Designing a minibinder against a bacterial polyketide cyclase/dehydrase/lipid transport protein

Target sequence: MKYSLKIIIDLPLKDTIDKMDTLENLKKWQDGLISARVISGNFGEQGAKTELKYDFGKRKITMIETILETEMPHHLIAEYRAPGVLNIQKNTFESTEDGKTVWRSENMFKFEGLGMKTLGLLMPGIFKKQSLKYMRDFKSFAESEIA

Starting binder sequence: SNMTKKEVKKELRILIKEIEKLQKSGGDKKDLTKLVKKIGKVAKEGNLEQKLIDLAAEEDEKEDVSEDVHIDVIAKNLIKIAKKVIN

The two are predicted to dock like this:
């Protein structure tokens, strides 16, 4: 499964990246995140692994982020692994002419479990919808600290 | 959503029976795919999406599966999950 998303964040590129690259900010904007712990390397650096724990009430999820490639402020490729699913997320960031940030996300999913394969056929739009909410939640967080 | 919970469950039972009949007769895989997608639409209209997500995630925590699978296997798994939702 592959899809691309784009949003515009009403902040300069440097300010956007500074807020995104801060480990302490993850809990401030990511819905359901209760723990973010670096288990290998240094946060945001190539090869770094971070354990992300989410609590959505009836469902608890542990996800491992691995930074595959980084050339910030413009480029970040991360792997996200959870039970039955692998996500490769390629992120690019550019300044607009009026000093805002364009964030593009290219997502690729590999469904490894029968449950996730079934869900992907049954509700193919749910992953793109969740990715867009993820990006919009960051936008809301980043822009709320301007005011 | 215009469907009641009772209407949703009734519609899901009808679709499950149609899938089971199609699988027994060796029917067209395109028709099987259409029935699977109809279950997704009915579940969405019945506000059952989260319950299906939770059941699918729970299944993958218990089993390690890495093979390519045919629509027939997916449909059988969907029936298994959907029956848990109905009951």
């Amino acid at each position: 499964m592959k899809y691309s998303l784009k949003i515009i964040i009403d902040l300069p590129l440097k300010d956007t990246i500074d807020k995104m690259d801060t480990l302490e900010n993850l809990k401030k904007w990511q819905d359901g995140l209760i723990s973010a712990r670096v288990i290998s390397g240094n946060f945001g650096e190539q090869g770094a692994k971070t354990e992300l724990k989410y609590d959505f009430g009836k469902r608890k999820i542990t996800m491992i982020e691995t930074i595959l490639e980084t050339e910030m402020p413009h480029h970040l490729i991360a792997e996200y692994r959870a039970p039955g699913v692998l996500n490769i997320q390629k992120n690019t960031f550019e300044s607009t002419e009026d000093g805002k940030t364009v964030w593009r996300s290219e997502n690729m999913f590999k469904f490894e479990g029968l449950g996730m394969k079934t869900l992907g056929l049954l509700m193919p739009g749910i992953f793109k919808k969740q990715s867009l909410k993820y990006m919009r939640d960051f936008k809301s967080f980043a822009e709320s600290e301007i005011a | 959503s215009n469907m009641t919970k009772k209407e949703v469950k009734k519609e899901l039972r009808i679709l499950i029976k149609e899938i089971e009949k199609l699988q027994k007769s060796g029917g067209d895989k395109k028709d099987l795919t259409k029935l699977v997608k109809k279950i997704g639409k009915v579940a969405k209209e019945g506000n059952l999406e989260q319950k299906l997500i939770d059941l699918a995630a729970e299944e993958d925590e218990k089993e390690d599966v890495s093979e390519d699978v045919h629509i027939d296997v997916i449909a059988k798994n969907l029936i298994k999950i959907a029956k848990k939702v109905i009951n």

Every structure and binding outcome here is a computed prediction, not a measurement.

1. Under Ala57Met/Val65Trp, predicted affinity for the target goes up. The binder's Ala57 and Val65 only graze the target. Met57 reaches the target's Arg59, Ile61 and Met116, while Trp65 lies against its Pro83, Gly84, Glu112 and Gly113. The larger side chains probably fill space left open before, although neither swap can be credited separately. Both enter the parent sequence, the best design so far, on which the next variant is built.

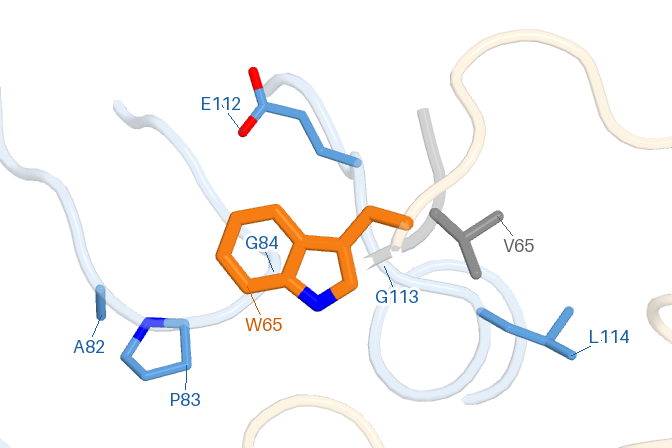
Val65Trp, with the old side chain in gray, the new one in orange, and target residues including Pro83, Gly84, Glu112 and Gly113 in blue. In every panel, a dashed line is a polar contact in that particular model; the text follows the consensus of the predictions, so the two can differ.

2. With Glu49Arg/Asp60Leu/Ser66Gln, the binder is predicted to bind far more weakly than the parent sequence. In the parent, Asp60 hydrogen-bonds to the target backbone at Leu114, Gly115 and Met116, Glu49 rests on target Met123, and Ser66 makes little contact. The variant cannot be placed reliably, so its contacts are unknown. A leucine side chain cannot form hydrogen bonds, which makes Asp60Leu the leading suspect.

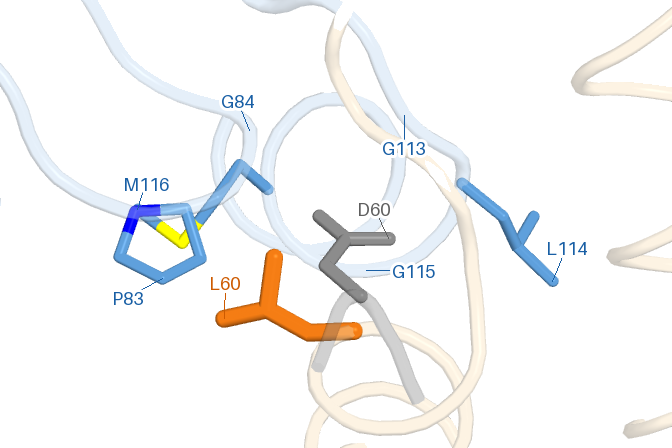
Asp60Leu beside target Leu114, Gly115 and Met116.

3. Asp54Leu: a better binder, by prediction. Asp54, on the binder's third helix, forms a salt bridge with target Arg59. Leucine gives up the charge pairing but still touches that arginine, and adds the target's Phe56 and Ile61. Covering these nonpolar side chains appears to be worth more than the salt bridge. Leu54 joins the parent sequence.

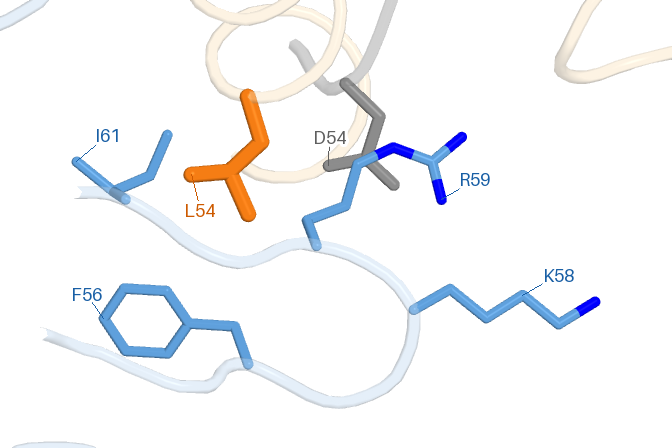
Asp54Leu among target Phe56, Arg59 and Ile61.

4. Under Glu49Val/Ile53Phe, modelled affinity drops sharply. Both positions keep their target partners: Met123 and Ile126 for residue 49, and Met116, Leu119 and Phe127 for residue 53. Nearby, binder Ala56 loses touch with target Leu119. The rigid phenylalanine ring may fit poorly where isoleucine sat, but the contacts alone do not account for so large a loss.

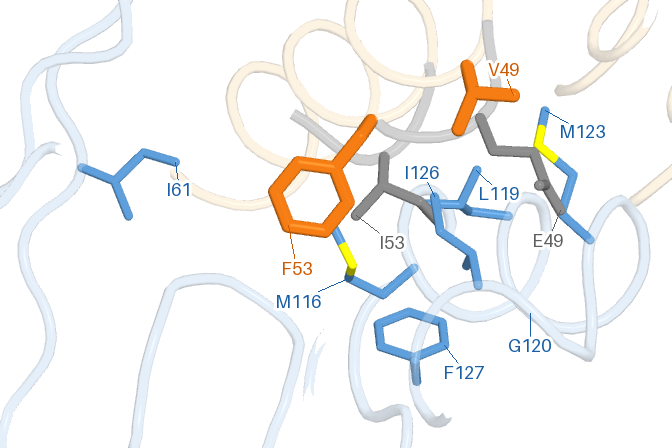
Ile53Phe and Glu49Val with target Met116, Leu119, Met123, Ile126 and Phe127.

5. The Leu54Gly/Asn77Leu variant is expected to bind much more weakly than the parent sequence. Glycine has no side chain to cover the target's Phe56, Arg59 and Ile61, and it also tends to destabilize helices. On the binder's fourth helix, Leu77 still meets target Leu114 but lacks the hydrogen bond that asparagine made to target Thr118. Either loss could contribute.

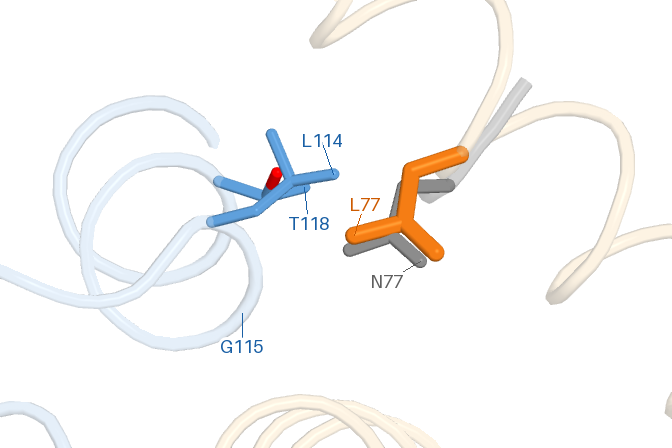
Asn77Leu near target Leu114, Gly115 and Thr118.

6. Leu54Asp/Ile74Val/Asn77Leu: a far worse binder in the prediction. Asp54 recovers its salt bridge to target Arg59 at the cost of the target's Phe56 and Ile61. Val74 touches target Thr118 as isoleucine did, and Leu77 leans on that threonine without hydrogen-bonding to it. Undoing the gain of variant 3 probably explains part of the drop, while the share of the other swaps is unresolved.

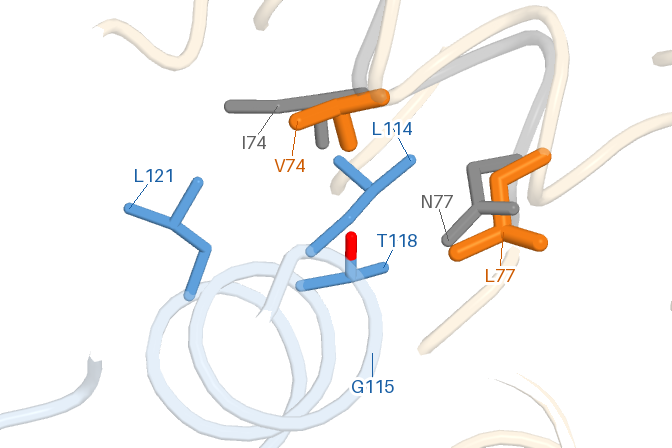
Asn77Leu and Ile74Val with target Leu114, Thr118 and Leu121.

7. Under Ala43Glu/Asp60Tyr/Ile74Met, computed affinity falls steeply. In the parent sequence, Ala43 just brushes target Met123, Ile74 sits on target Thr118, and Asp60 holds the backbone at the start of a target helix. No dependable bound arrangement emerges for the variant. Tyrosine is plausibly too bulky for the niche that aspartate occupies, though the other swaps may add to the damage.

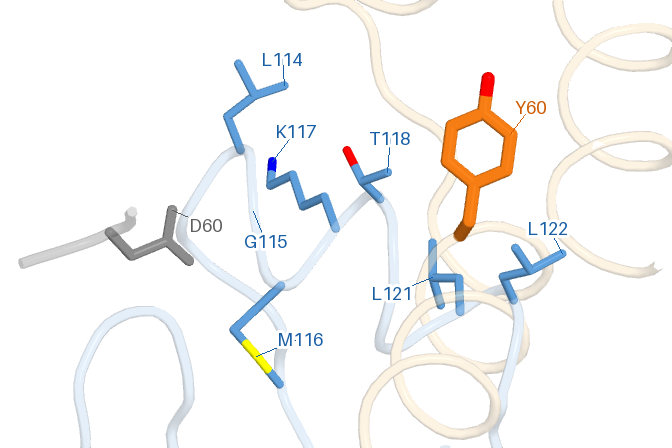
Asp60Tyr, superimposed on the earlier design's pose, with target Leu114, Gly115 and Met116.

8. With Asp60Val/Glu61Arg, predicted binding is far weaker than for the parent sequence. Again the binder's position is uncertain. The swaps remove two neighboring acids, Asp60 and the Glu61 that contacts target Pro83. The first turn of a helix exposes backbone NH groups, which suit a carboxylate, so a likely explanation is that valine leaves this part of the target without a partner.

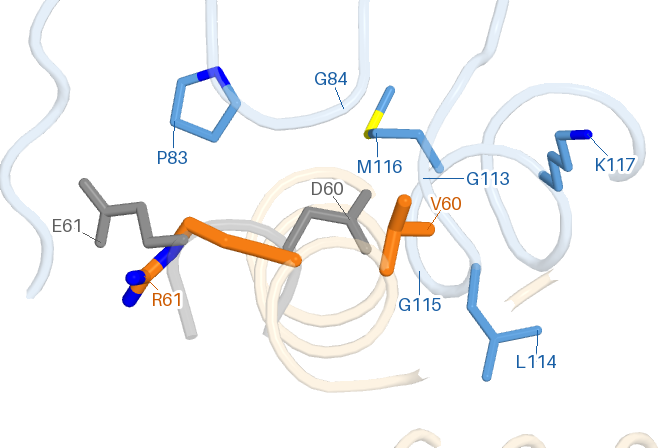
Asp60Val and Glu61Arg, superimposed on the earlier design's pose, with target Pro83, Gly84 and Gly113 through Lys117.

9. Leu78Met: a much poorer predicted binder. Leu78, on the fourth helix, nestles against the target's Leu119 and Leu122. Methionine keeps both and adds target Thr118, while binder Glu49 parts from target Met123. These contacts do not explain the result. Methionine is more flexible than leucine and may cost more to hold in place.

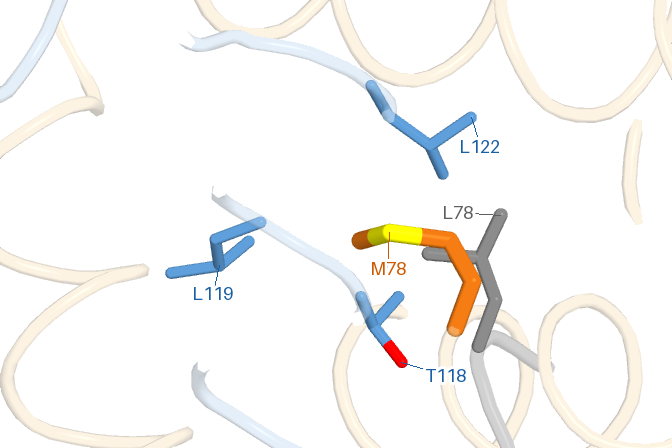
Leu78Met against target Thr118, Leu119 and Leu122.

10. Under Glu49Ile/Glu59Arg, predicted affinity goes down by a wide margin. Binder Glu49 lies against the target's Met123 and Ile126, whereas Ile49 finds no lasting partner. Binder Glu59 hydrogen-bonds to the backbone of target Gly115, and the arginine replacing it only skims target Leu114. Each swap removes an interaction, and positive charge may also be unwelcome near the start of that target helix.

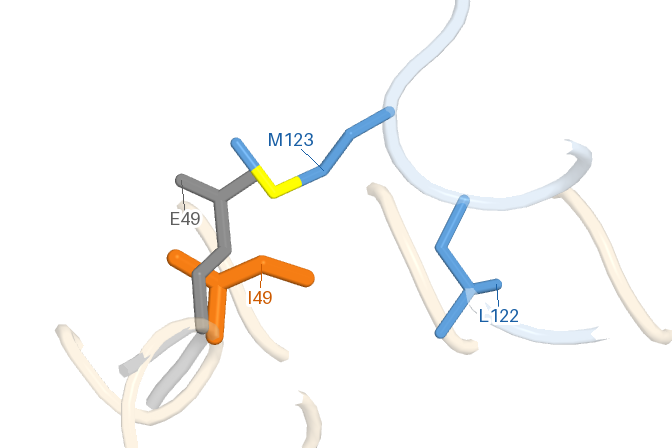
Glu49Ile, with the old binder superimposed on the new pose, near target Leu122 and Met123.

11. The Ile71Leu variant is modelled as binding more weakly than the parent sequence. Neither side chain at this fourth-helix position makes sustained contact with the target. Other contacts shift, with binder Ile53 trading target Met116 for target Gln130. The effect is presumably indirect, perhaps through the way the binder's own helices fit together.

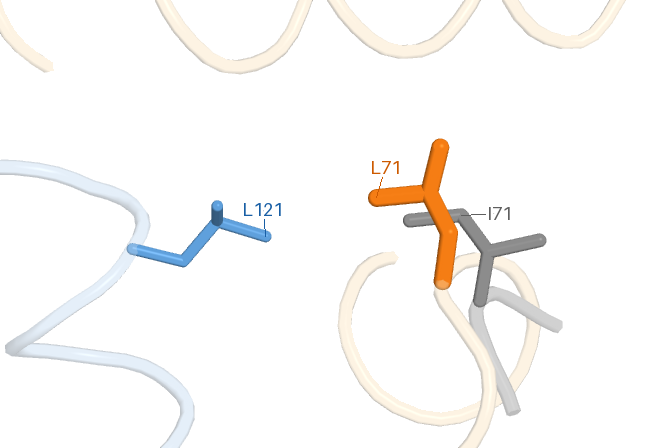
Ile71Leu with target Leu121.

12. His70Leu: a far worse binder, as computed. This binder loop position has no stable target contact before or after the swap. Even so, the binder's Ile53 and Ile74 lose the target's Leu119 and Thr118 respectively, while its Gln50 picks up the target's Asp31 and Gln130. The loop may help set how the helices meet the target, so a residue outside the interface is not necessarily free to change.

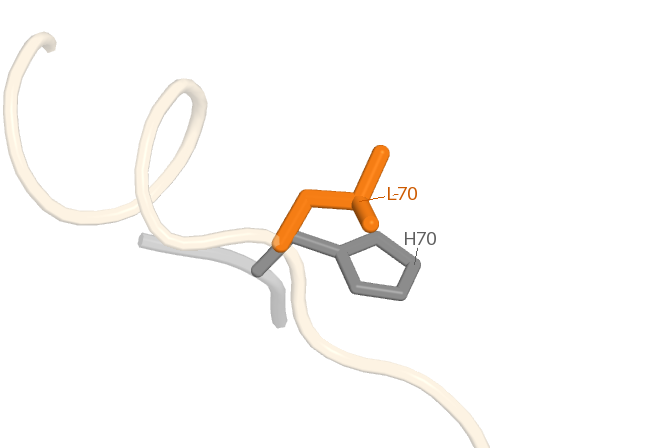
His70Leu, with the old binder superimposed on the new pose and no target residue near enough to show.

13. Under Leu52Phe/Glu61Lys, expected affinity goes down. Phe52 meets the same target residues as leucine, Leu119 and Met123. Binder Lys61 stays on target Pro83 and adds a hydrogen bond to the backbone of target Lys60. The contacts give no clear cause, although turning an acid into a base near the target's Arg59 and Lys60 could bring repulsion. The parent sequence is still variant 3.

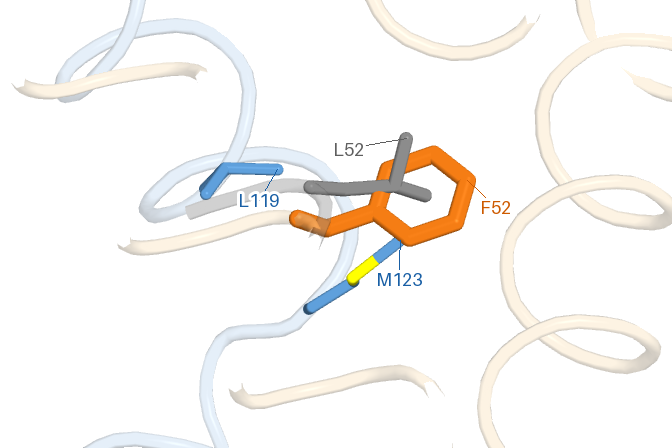
Leu52Phe beside target Leu119 and Met123.

14. With Ala43Leu/Ile74Val/Asn77Gln, the binder is predicted to bind more strongly than the parent sequence. Leu43, on the second helix, settles onto target Met123, which alanine scarcely reached. Residue 74 moves from target Thr118 to target Leu122, and Gln77 spans the target's Leu114, Gly115 and Thr118 without the former hydrogen bond. Elsewhere, binder Gln50 gains a hydrogen bond to target Asp31. Better coverage along this stretch of the target may explain the gain, but no swap is tested alone. All three pass into the parent sequence.

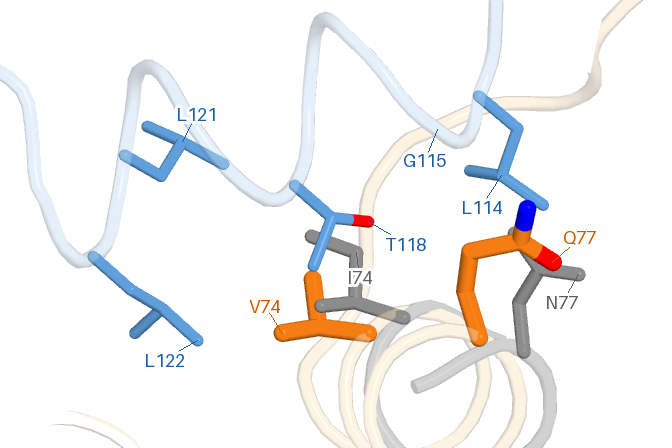
Asn77Gln and Ile74Val with target Leu114, Gly115, Thr118 and Leu122.

15. Leu55Lys/Met57Phe/Gln77Leu: a much worse binder, by prediction. The binder adopts a different orientation. Residue 57 leaves the target's Ile61, Ala82, Pro83 and Met116 for its Thr118, Leu119 and Leu122, and both Lys55 and Leu77 lose their hold on the target. Lysine may be repelled by target Arg59, on which Leu55 rested, and phenylalanine may not fit the methionine's site.

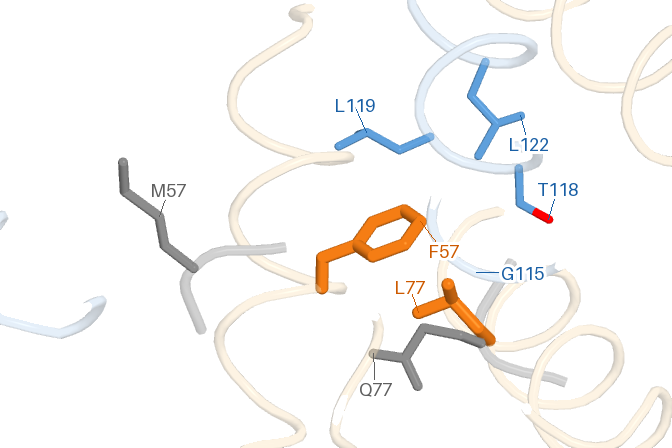
Met57Phe and Gln77Leu, with the old binder superimposed on the new pose, near target Thr118, Leu119 and Leu122.

16. Under Leu52Ile/Asp60Asn/Ile81Tyr, modelled affinity falls greatly. In the parent sequence, Leu52 contacts target Leu119, Ile81 sits at the fringe of the interface, and Asp60 binds the target backbone. The variant yields no trustworthy complex. Asparagine is about the size of aspartate but neutral, which suggests that the charged carboxylate matters as well as the shape. The accompanying swaps leave room for doubt.

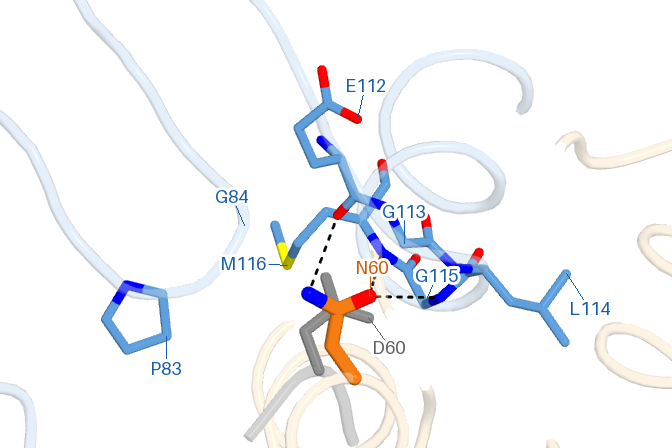
Asp60Asn with target Gly113, Leu114, Gly115 and Met116.

17. The Met57Gln variant is computed to bind far more weakly than the parent sequence. Methionine lies among the target's Ile61, Ala82, Pro83 and Met116, of which glutamine retains only Met116. The two side chains are similar in length, so this single swap points to polarity: an amide is probably a poor match for such nonpolar surroundings. A new salt bridge from binder Glu61 to target Arg59 does not compensate.

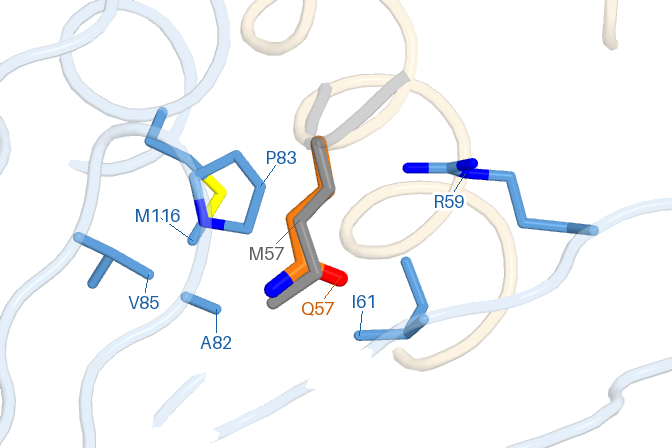
Met57Gln among target Ile61, Ala82, Pro83 and Met116.

18. Gln50Asn/Leu54Ile/Asp60Trp: a far weaker predicted binder. In the parent sequence, Gln50 hydrogen-bonds to target Asp31, Leu54 covers the target's Phe56 and Ile61, and Asp60 caps the target helix. Where the variant would sit is unclear. Shortening residue 50 or moving the branch of residue 54 might hurt, but the result matches every other variant lacking Asp60, making tryptophan the likeliest cause.

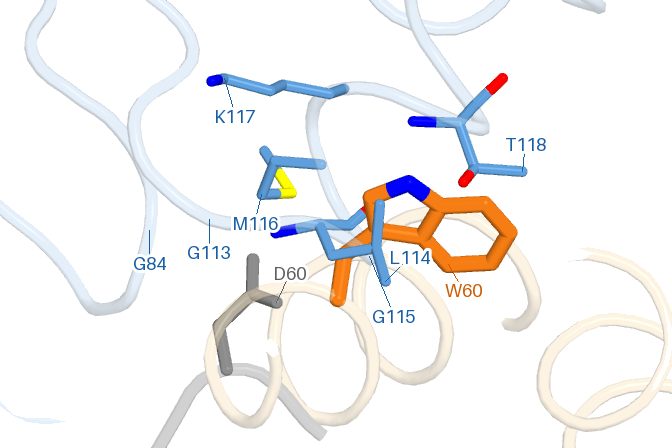
Asp60Trp, superimposed on the earlier design's pose, with target Gly84 and Gly113 through Thr118.

The best design overall is variant 14, which carries Ala43Leu/Asp54Leu/Ala57Met/Val65Trp/Ile74Val/Asn77Gln relative to the start. It is predicted to bind far better than the starting binder, and its interface is modelled with confidence.

Final binder sequence: SNMTKKEVKKELRILIKEIEKLQKSGGDKKDLTKLVKKIGKVLKEGNLEQKLILLAMEEDEKEDWSEDVHIDVVAKQLIKIAKKVIN

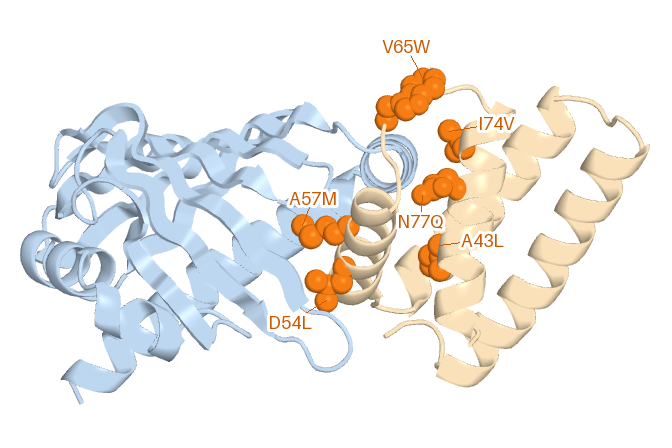
The whole final complex, with the target in pale blue, the binder in pale orange, and side chains that differ from the start as orange spheres.

The predictions favor a binder whose third helix combines a polar anchor with nonpolar packing. The anchor is Asp60, bonded to the target backbone from Leu114 to Met116. Every variant replacing it loses a reliable binding position, although each carries other swaps too. Single swaps give the clearest support for leucine at 54, over the target's Phe56 and Ile61, and methionine at 57, among its Ile61, Ala82, Pro83 and Met116. Binder Ile53 extends this surface to the target's Ile126 and Phe127, while Glu49 and Gln50 pair with the target's Lys129 and Asp31 respectively.

Around that core, the predictions favor leucine over methionine at binder position 78, against target Leu122. The binder's Leu43, Val74 and Gln77 are supported only as a group, and its Trp65 only alongside Met57, with no firm target contact in the final model. The changes to avoid are removing the carboxylate at 60, making 54 or 57 polar, and putting leucine at 70 or 71, even though those two positions lie off the interface. With less certainty, since these swaps come in combinations, the predictions also disfavor phenylalanine at 52, 53 or 57, leucine at 77, and added positive charge along the third helix.